# Side-chain edits in a minibinder against a chemotaxis protein signaling domain

The target was a methyl-accepting chemotaxis protein (MCP) signaling domain protein from Betaproteobacteria, and the binder was a 68-residue minibinder. All structures and binding effects described here were computed, and none was measured.

Target sequence: MDDTSESRRQLAGRLFEAGGRPLSPDDPIFDVVFIARSVMREEQARMTQDLETLATSLAETLARESARLQAVANETRQLVETLAKTAERLEAAETARKQNGPAQVAQLLDGINKVFEEKVRAAVSAANAAPRTPPGVPPAA

Starting binder sequence: MSKKEDKEWDKQLKKLAKLIKEGADLAEELYEEAKENPEADDEILEVLKEQKEAAKEFLKKVDKLLNE

Structure prediction before any mutation:
Amino acid sequence: MDDTSESRRQLAGRLFEAGGRPLSPDDPIFDVVFIARSVMREEQARMTQDLETLATSLAETLARESARLQAVANETRQLVETLAKTAERLEAAETARKQNGPAQVAQLLDGINKVFEEKVRAAVSAANAAPRTPPGVPPAA
Amino acid sequence: MSKKEDKEWDKQLKKLAKLIKEGADLAEELYEEAKENPEADDEILEVLKEQKEAAKEFLKKVDKLLNE
Repeated sequence: MDDTSESRRQLAGRLFEAGGRPLSPDDPIFDVVFIARSVMREEQARMTQDLETLATSLAETLARESARLQAVANETRQLVETLAKTAERLEAAETARKQNGPAQVAQLLDGINKVFEEKVRAAVSAANAAPRTPPGVPPAA
Repeated sequence: MSKKEDKEWDKQLKKLAKLIKEGADLAEELYEEAKENPEADDEILEVLKEQKEAAKEFLKKVDKLLNE
């Protein structure tokens, strides 16, 4: 509500209806009232902006953590699949070891180990894409 | 079958067990982290738990082979 003669008359009427004294729109008290309302509006706008900034910062932080956790889930799913394939290959390698001897099969198992290590490293990399926050310290936006 | 070749087989099995345990330890850490994140859905928690359980079963198999 802007400081106008109309605004002052409306406010004087409200004050009178609430049991206050009749006031002229020219009364200097209205200078104080409208300054106070302007200060309150500015303060409310500042508080609203601060809340919007905080909400935005929180949303961005949650989006980053969600993206990291989704990447970890993808790499972990691949690791579980690799575990299942490795189990099959280990069974085949044990059978071959009993039939053909361990030298050739040890080389096969070394190859299996290299593939599995690659998948473990991928999962670790996904987990470390953003810093993990120590307990009791919220991440900054 | 030579004793040297059996020792190399055992060495490679122990290396595999170590890698599986490393992955399982990572999954346990991430499971505890994901439990504290309200954006972590049940799928993420389920996959991490599945990895830990699969690693446990696989380590039993490796232990059996090392004792044969």

In the starting model, two binder helices joined by a loop lay along two helical stretches of the target. Helix 1 of the binder mainly followed the target from Pro102 to Ala127, while the loop and helix 2 followed it from Leu62 to Glu94. Nonpolar side chains filled the middle of the interface, with salt bridges along the edges. Each round applied one or more edits to the template, meaning the best design up to that point.

## The face around target Leu83 and the flanking contacts

Round 1 put serine in place of Ala55, a helix 2 residue that only grazed target Leu83. The variant showed a gain in predicted affinity and became the template. Ser55 grazed Leu83 just as lightly, and binder Glu22 stopped packing against target Val120. Serine adds a hydroxyl with little bulk, but the contacts did not explain the gain.

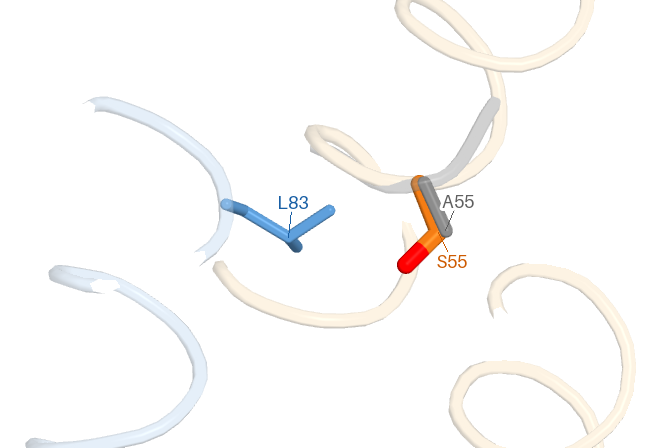
Serine in place of Ala55 beside target Leu83, with the old side chain gray, the new one orange and target residues blue, as in all close-ups. Throughout, dashed lines are the polar contacts of just the one model drawn; the text counts only contacts that most of the models share.

Round 2 combined glutamate in place of Ala40, arginine in place of Ile44 and methionine in place of Phe58. Ala40 had brushed target Leu69, Ile44 had packed against it, and Phe58 had covered target Leu83, Thr86, Ala87 and Leu90. Put simply, this binder was predicted to hold the target less tightly, and the template stayed. Glu40 still brushed Leu69, Met58 kept the partners of the phenylalanine, and Arg44 packed on target Leu69 and Ala73 while hydrogen bonding to Gln70. Placing a charge on a nonpolar surface may have been costly, as may trading a rigid ring for a flexible chain, but no edit could be singled out.

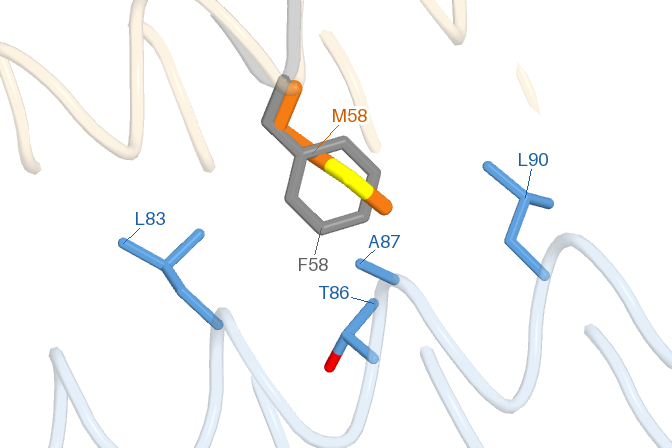
Methionine in place of Phe58, with target Leu83, Thr86, Ala87 and Leu90.

Round 3 introduced aspartate in place of Glu5, serine in place of Gly23 and arginine in place of Lys61. Glu5 had rested on target Pro102 and Ala103, Gly23 had barely reached target Val120, and Lys61 had formed a salt bridge with target Glu91. Predicted binding was better than that of the template, and all three edits were carried forward. Asp5 kept only Pro102, Arg61 kept the salt bridge, and Ser23 lightly touched target Leu79, Leu83, Phe116 and Val120. Binder Asn37 gained a hydrogen bond to target Glu65, although some packing was lost elsewhere. Serine may have filled a small gap and steadied the helix relative to glycine, but the gain belonged to the set.

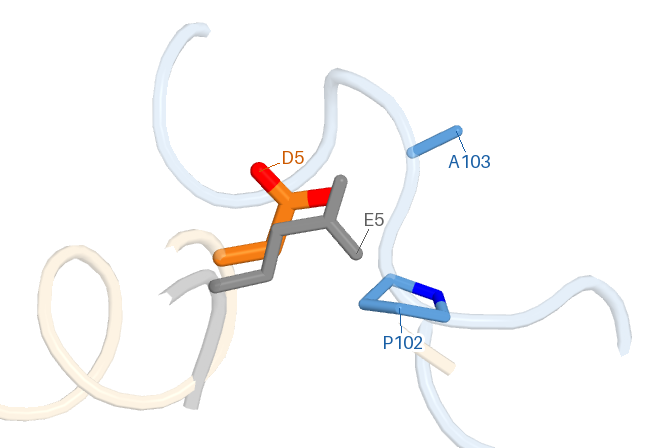
Aspartate in place of Glu5, with target Pro102 and Ala103.

Round 4 placed isoleucine at the position of Phe58, which in this template lay on target Thr86, Ala87 and Leu90. Predicted affinity was reduced, so phenylalanine remained. Ile58 packed on target Leu83 and Ala87 but left Thr86 and Leu90. Isoleucine branches close to the backbone, which probably suited this helical site less well.

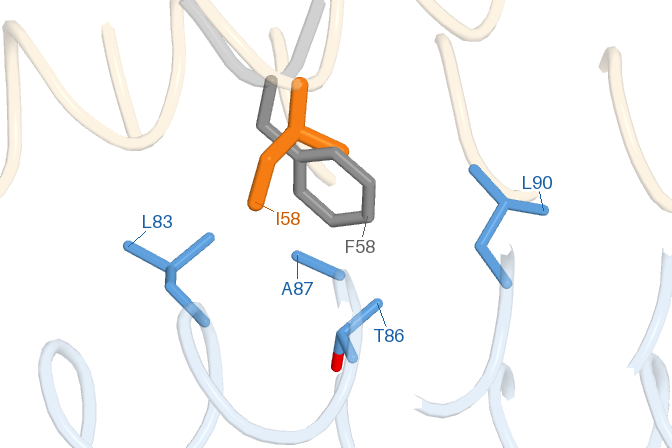
Isoleucine in place of Phe58, with target Leu83, Thr86, Ala87 and Leu90.

## The ends of the helices and the central patches

Round 5 combined tyrosine in place of Ile44, serine in place of Leu48 and arginine in place of Leu65. Ile44 had packed on target Leu69, Leu48 had skimmed target Thr76, and Leu65 had packed on target Leu90 and Glu94. The variant was predicted to be a far worse binder than the template and was dropped. It could not be placed reliably on the target, so its contacts were unknown. Changing three aliphatic residues to bulkier or more polar ones may have disrupted the interface or the binder's own fold.

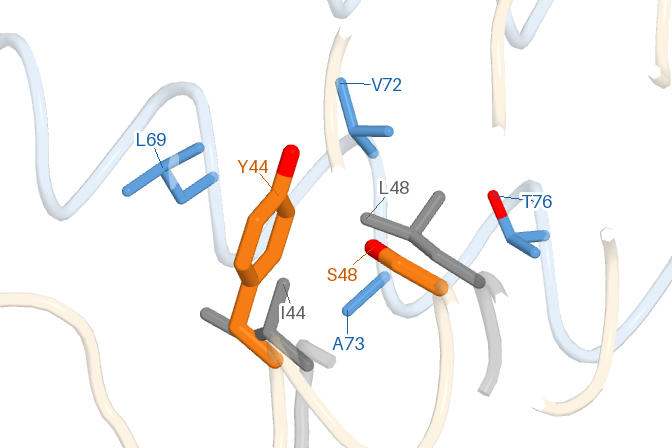
Tyrosine in place of Ile44 and serine in place of Leu48, with target Leu69, Val72, Ala73 and Thr76.

Round 6 introduced phenylalanine in place of Met1, tyrosine in place of Asp5 and tryptophan in place of Glu33. Met1 and Asp5 had both rested on target Pro102, while Glu33 had formed a salt bridge with target Arg68 near the like-charged Glu65. The edits were predicted to destabilize the complex and were not kept. Phe1 made no lasting contact, Tyr5 packed on target Pro102 and Ala103, and Trp33 lay against target Arg68 and Leu69. The added aromatic packing may not have repaid the lost salt bridge, though the edits were not separated.

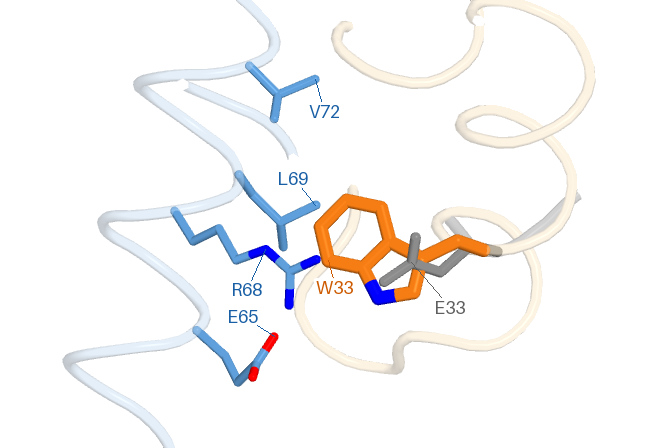
Tryptophan in place of Glu33, with target Glu65, Arg68, Leu69 and Val72.

Round 7 paired tyrosine in place of Leu19 with valine in place of Glu33. Leu19 had fitted against target Asn113, Phe116 and Glu117, and Glu33 had paired with target Arg68. The variant showed a large loss in predicted affinity, and the template stood. No dependable model of the complex emerged. Tyrosine may have crowded the leucine site, and valine could not pair with arginine, so either edit could have contributed.

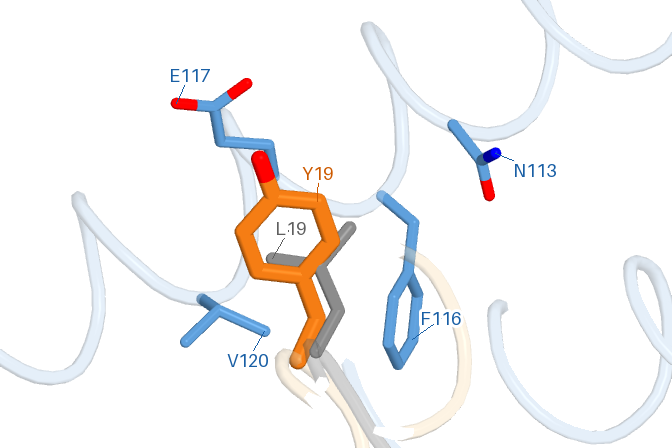
Tyrosine in place of Leu19, with target Asn113, Phe116, Glu117 and Val120.

Round 8 put leucine in place of Phe58, the ring covering target Thr86, Ala87 and Leu90. This binder was predicted to hold the target about as tightly as before, and phenylalanine was retained. Leu58 kept Thr86 and Ala87 but not Leu90, while binder Leu16 and Ala54 gained packing on target Thr86 and Leu83, respectively. An aromatic ring therefore seemed dispensable. Leucine, like phenylalanine, branches farther from the backbone than isoleucine does, which suggested that shape mattered here.

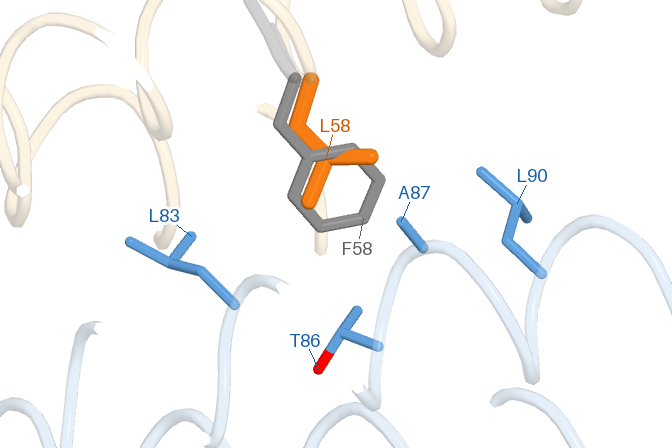
Leucine in place of Phe58, with target Leu83, Thr86, Ala87 and Leu90.

Round 9 tested isoleucine in place of Glu33, the residue that paired with target Arg68 and lay near target Glu65. Predicted binding was worse than that of the template, which was kept. Ile33 found no stable partner, and the hydrogen bond from binder Asn37 to Glu65 disappeared. In this template, the polar contacts apparently outweighed any repulsion between the glutamates.

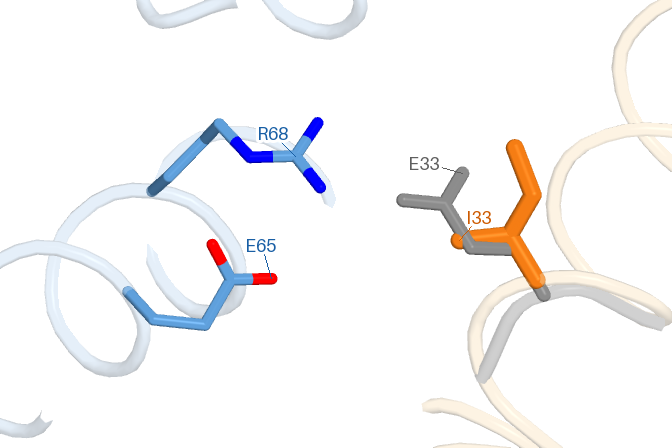
Isoleucine in place of Glu33, with target Glu65 and Arg68.

## Helix 1, the connecting loop and their neighbors

Round 10 combined phenylalanine in place of Trp9 with isoleucine in place of Val47. Trp9 had spanned both target helices, touching Leu90, Ala93, Glu94, Arg97, Val105 and Leu109, and Val47 had packed on target Thr76. Predicted affinity fell, and neither edit was kept. Ile47 added packing on target Arg77, whereas Phe9 retained only Arg97, Val105 and Leu109. The smaller ring was a plausible cause, although this round could not establish it.

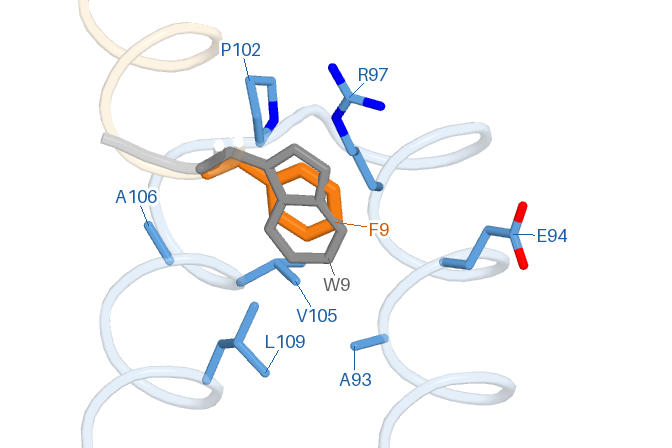
Phenylalanine in place of Trp9, with target Ala93, Glu94, Arg97, Pro102, Val105, Ala106 and Leu109.

Round 11 introduced alanine in place of Glu39 and threonine in place of Leu48. Glu39, in the loop, had rested on target Leu62, and Leu48 had only skimmed target Thr76. The variant was predicted to be a better binder and became the template. Ala39 settled against target Glu65 and Ser66, while Thr48 remained marginal. Binder Leu30, Asn37 and Glu43 gained packing on target Val72, Glu65 and Ala73, respectively, and binder Ile44 left target Leu69. Removing a negative charge near Glu65 may have let the loop sit closer, but threonine could also have contributed.

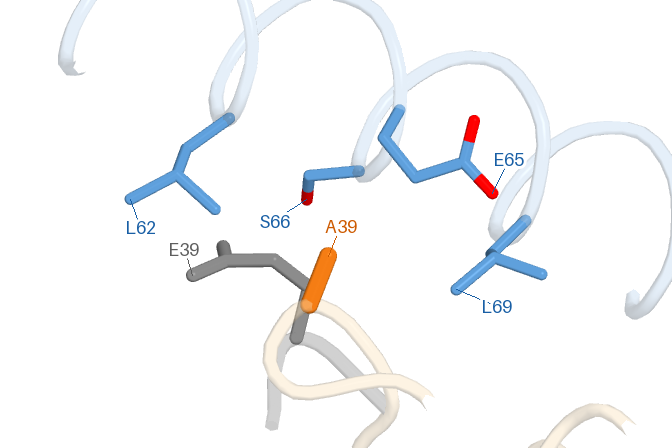
Alanine in place of Glu39, with target Leu62, Glu65, Ser66 and Leu69.

Round 12 made a single edit, phenylalanine in place of Trp9, which still reached between the target helices from Leu90 to Leu109. The edit was predicted to destabilize the complex, so tryptophan stayed. Phe9 again lost target Leu90, Ala93 and Glu94, and the salt bridge from binder Glu22 to target Arg121 also disappeared. The isolated edit supported the inference that the larger indole ring was needed to span this site.

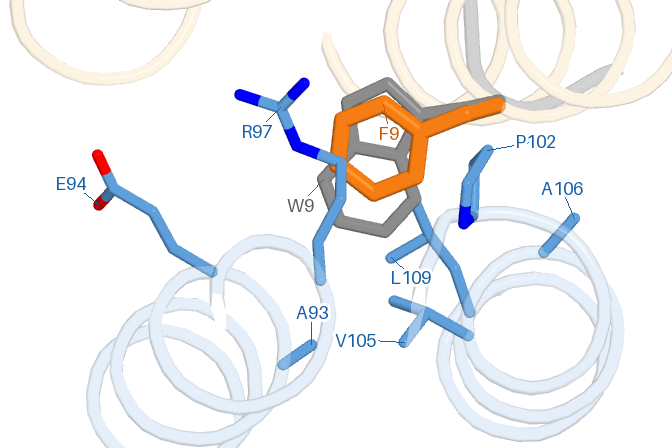
Phenylalanine in place of Trp9 as a single edit, with target Ala93, Glu94, Arg97, Pro102, Val105, Ala106 and Leu109.

Round 13 paired leucine in place of Ile20 with serine in place of Ala54. Ile20 had packed on target Phe116, and Ala54 had grazed target Leu83. The variant lost predicted affinity and was set aside. Both new residues kept the same partners, while binder Gln51 lost its packing on target Val80. These small contact changes gave no clear explanation.

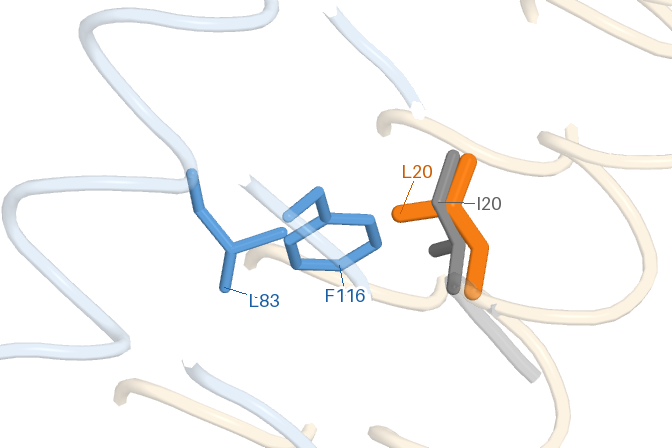
Leucine in place of Ile20, with target Leu83 and Phe116.

Round 14 combined phenylalanine in place of Leu19 with aspartate in place of Glu22. Leu19 had packed on target Asn113, Phe116 and Glu117, and Glu22 had formed a salt bridge with target Arg121. This binder was predicted to hold the target far less tightly, and the template was unchanged. Phe19 kept the partners of the leucine, but Asp22, probably too short, lost the bridge. Both variants with a ring at position 19 suffered large predicted losses, but each also lost a salt-bridging glutamate, so the cause remained open.

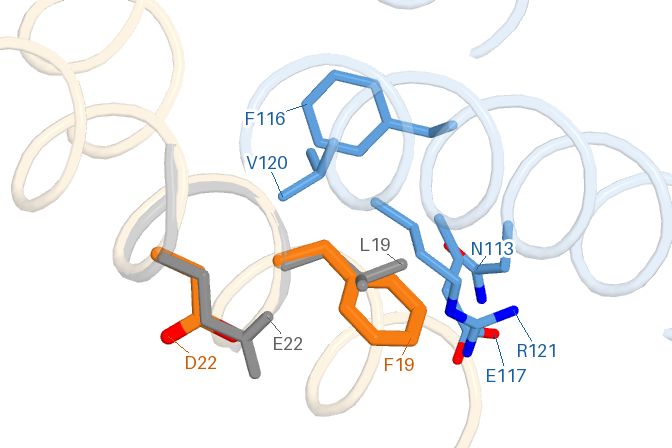
Phenylalanine in place of Leu19 and aspartate in place of Glu22, with target Asn113, Phe116, Glu117, Val120 and Arg121.

Round 15 introduced phenylalanine in place of Glu33 and asparagine in place of Ala39. In this template Glu33 had no persistent target contact, and Ala39 packed on target Glu65 and Ser66. Predicted binding was worse than that of the template, and both edits were discarded. Phe33 reached target Leu69, Pro131 and Arg132, while Asn39 merely brushed Leu69. Binder Asn37 stopped packing on Glu65, and binder Glu22 lost its bridge to target Arg121. The larger residues may have unseated the loop.

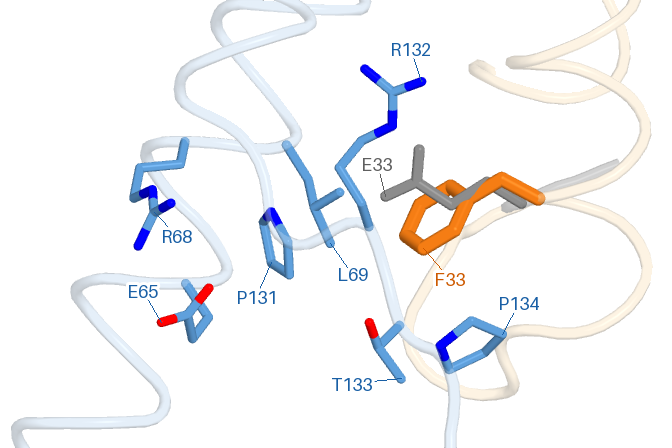
Phenylalanine in place of Glu33, with target Glu65, Arg68, Leu69, Pro131, Arg132, Thr133 and Pro134.

Round 16 put glutamate in place of Asp6, which had formed a salt bridge with target Arg97. Predicted affinity was essentially unchanged, and aspartate was retained. Glu6 gave up the bridge and only grazed target Pro102, suggesting that this peripheral charge pair contributed little.

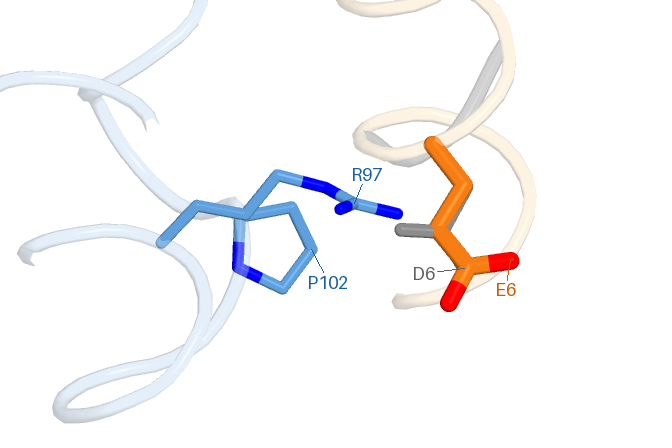
Glutamate in place of Asp6, with target Arg97 and Pro102.

## The interface as a whole

The best design was the template from round 11, which differed from the start by Asp5, Ser23, Ala39, Thr48, Ser55 and Arg61. It was predicted to bind far better than the starting design, and its interface was modelled with confidence.

Final binder sequence: MSKKDDKEWDKQLKKLAKLIKESADLAEELYEEAKENPAADDEILEVTKEQKEASKEFLKRVDKLLNE

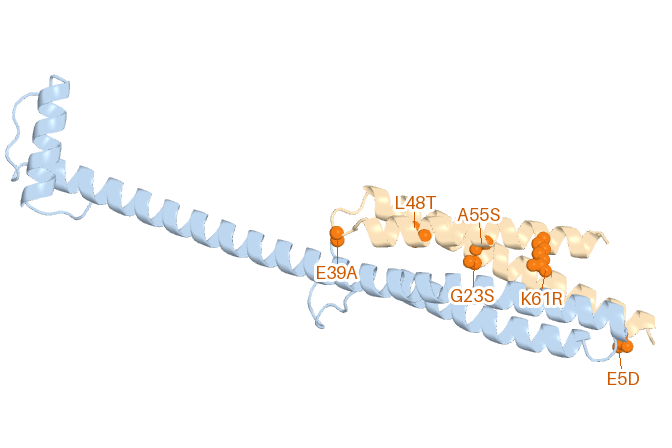
The final complex, with the target pale blue, the binder pale orange and the side chains that differ from the start shown as orange spheres.

The predictions favored a binder with tryptophan at position 9, spanning both target helices, and phenylalanine or leucine at position 58, over target Thr86 and Ala87. Aliphatic residues at binder positions 13, 16, 19, 20, 26, 30, 44, 47 and 65 supplied much of the remaining packing, although none was tested alone. Among the polar contacts, binder Gln12 hydrogen bonded to target Asn113, and binder Glu22, Glu43 and Arg61 paired with target Arg121, Arg77 and Glu91, respectively.

The favored designs carried small residues at binder positions 23, 39, 48 and 55, with only Ser55 showing a predicted benefit on its own. They also kept Glu33, even though its salt bridge did not persist, while position 6 accepted either acidic residue. The predictions argued against phenylalanine at position 9, isoleucine at position 58 and nonpolar residues at position 33. With less certainty, because the edits came in groups, they also disfavored rings at position 19, a shorter acid at position 22, and bulky polar or charged residues at positions 44 and 65.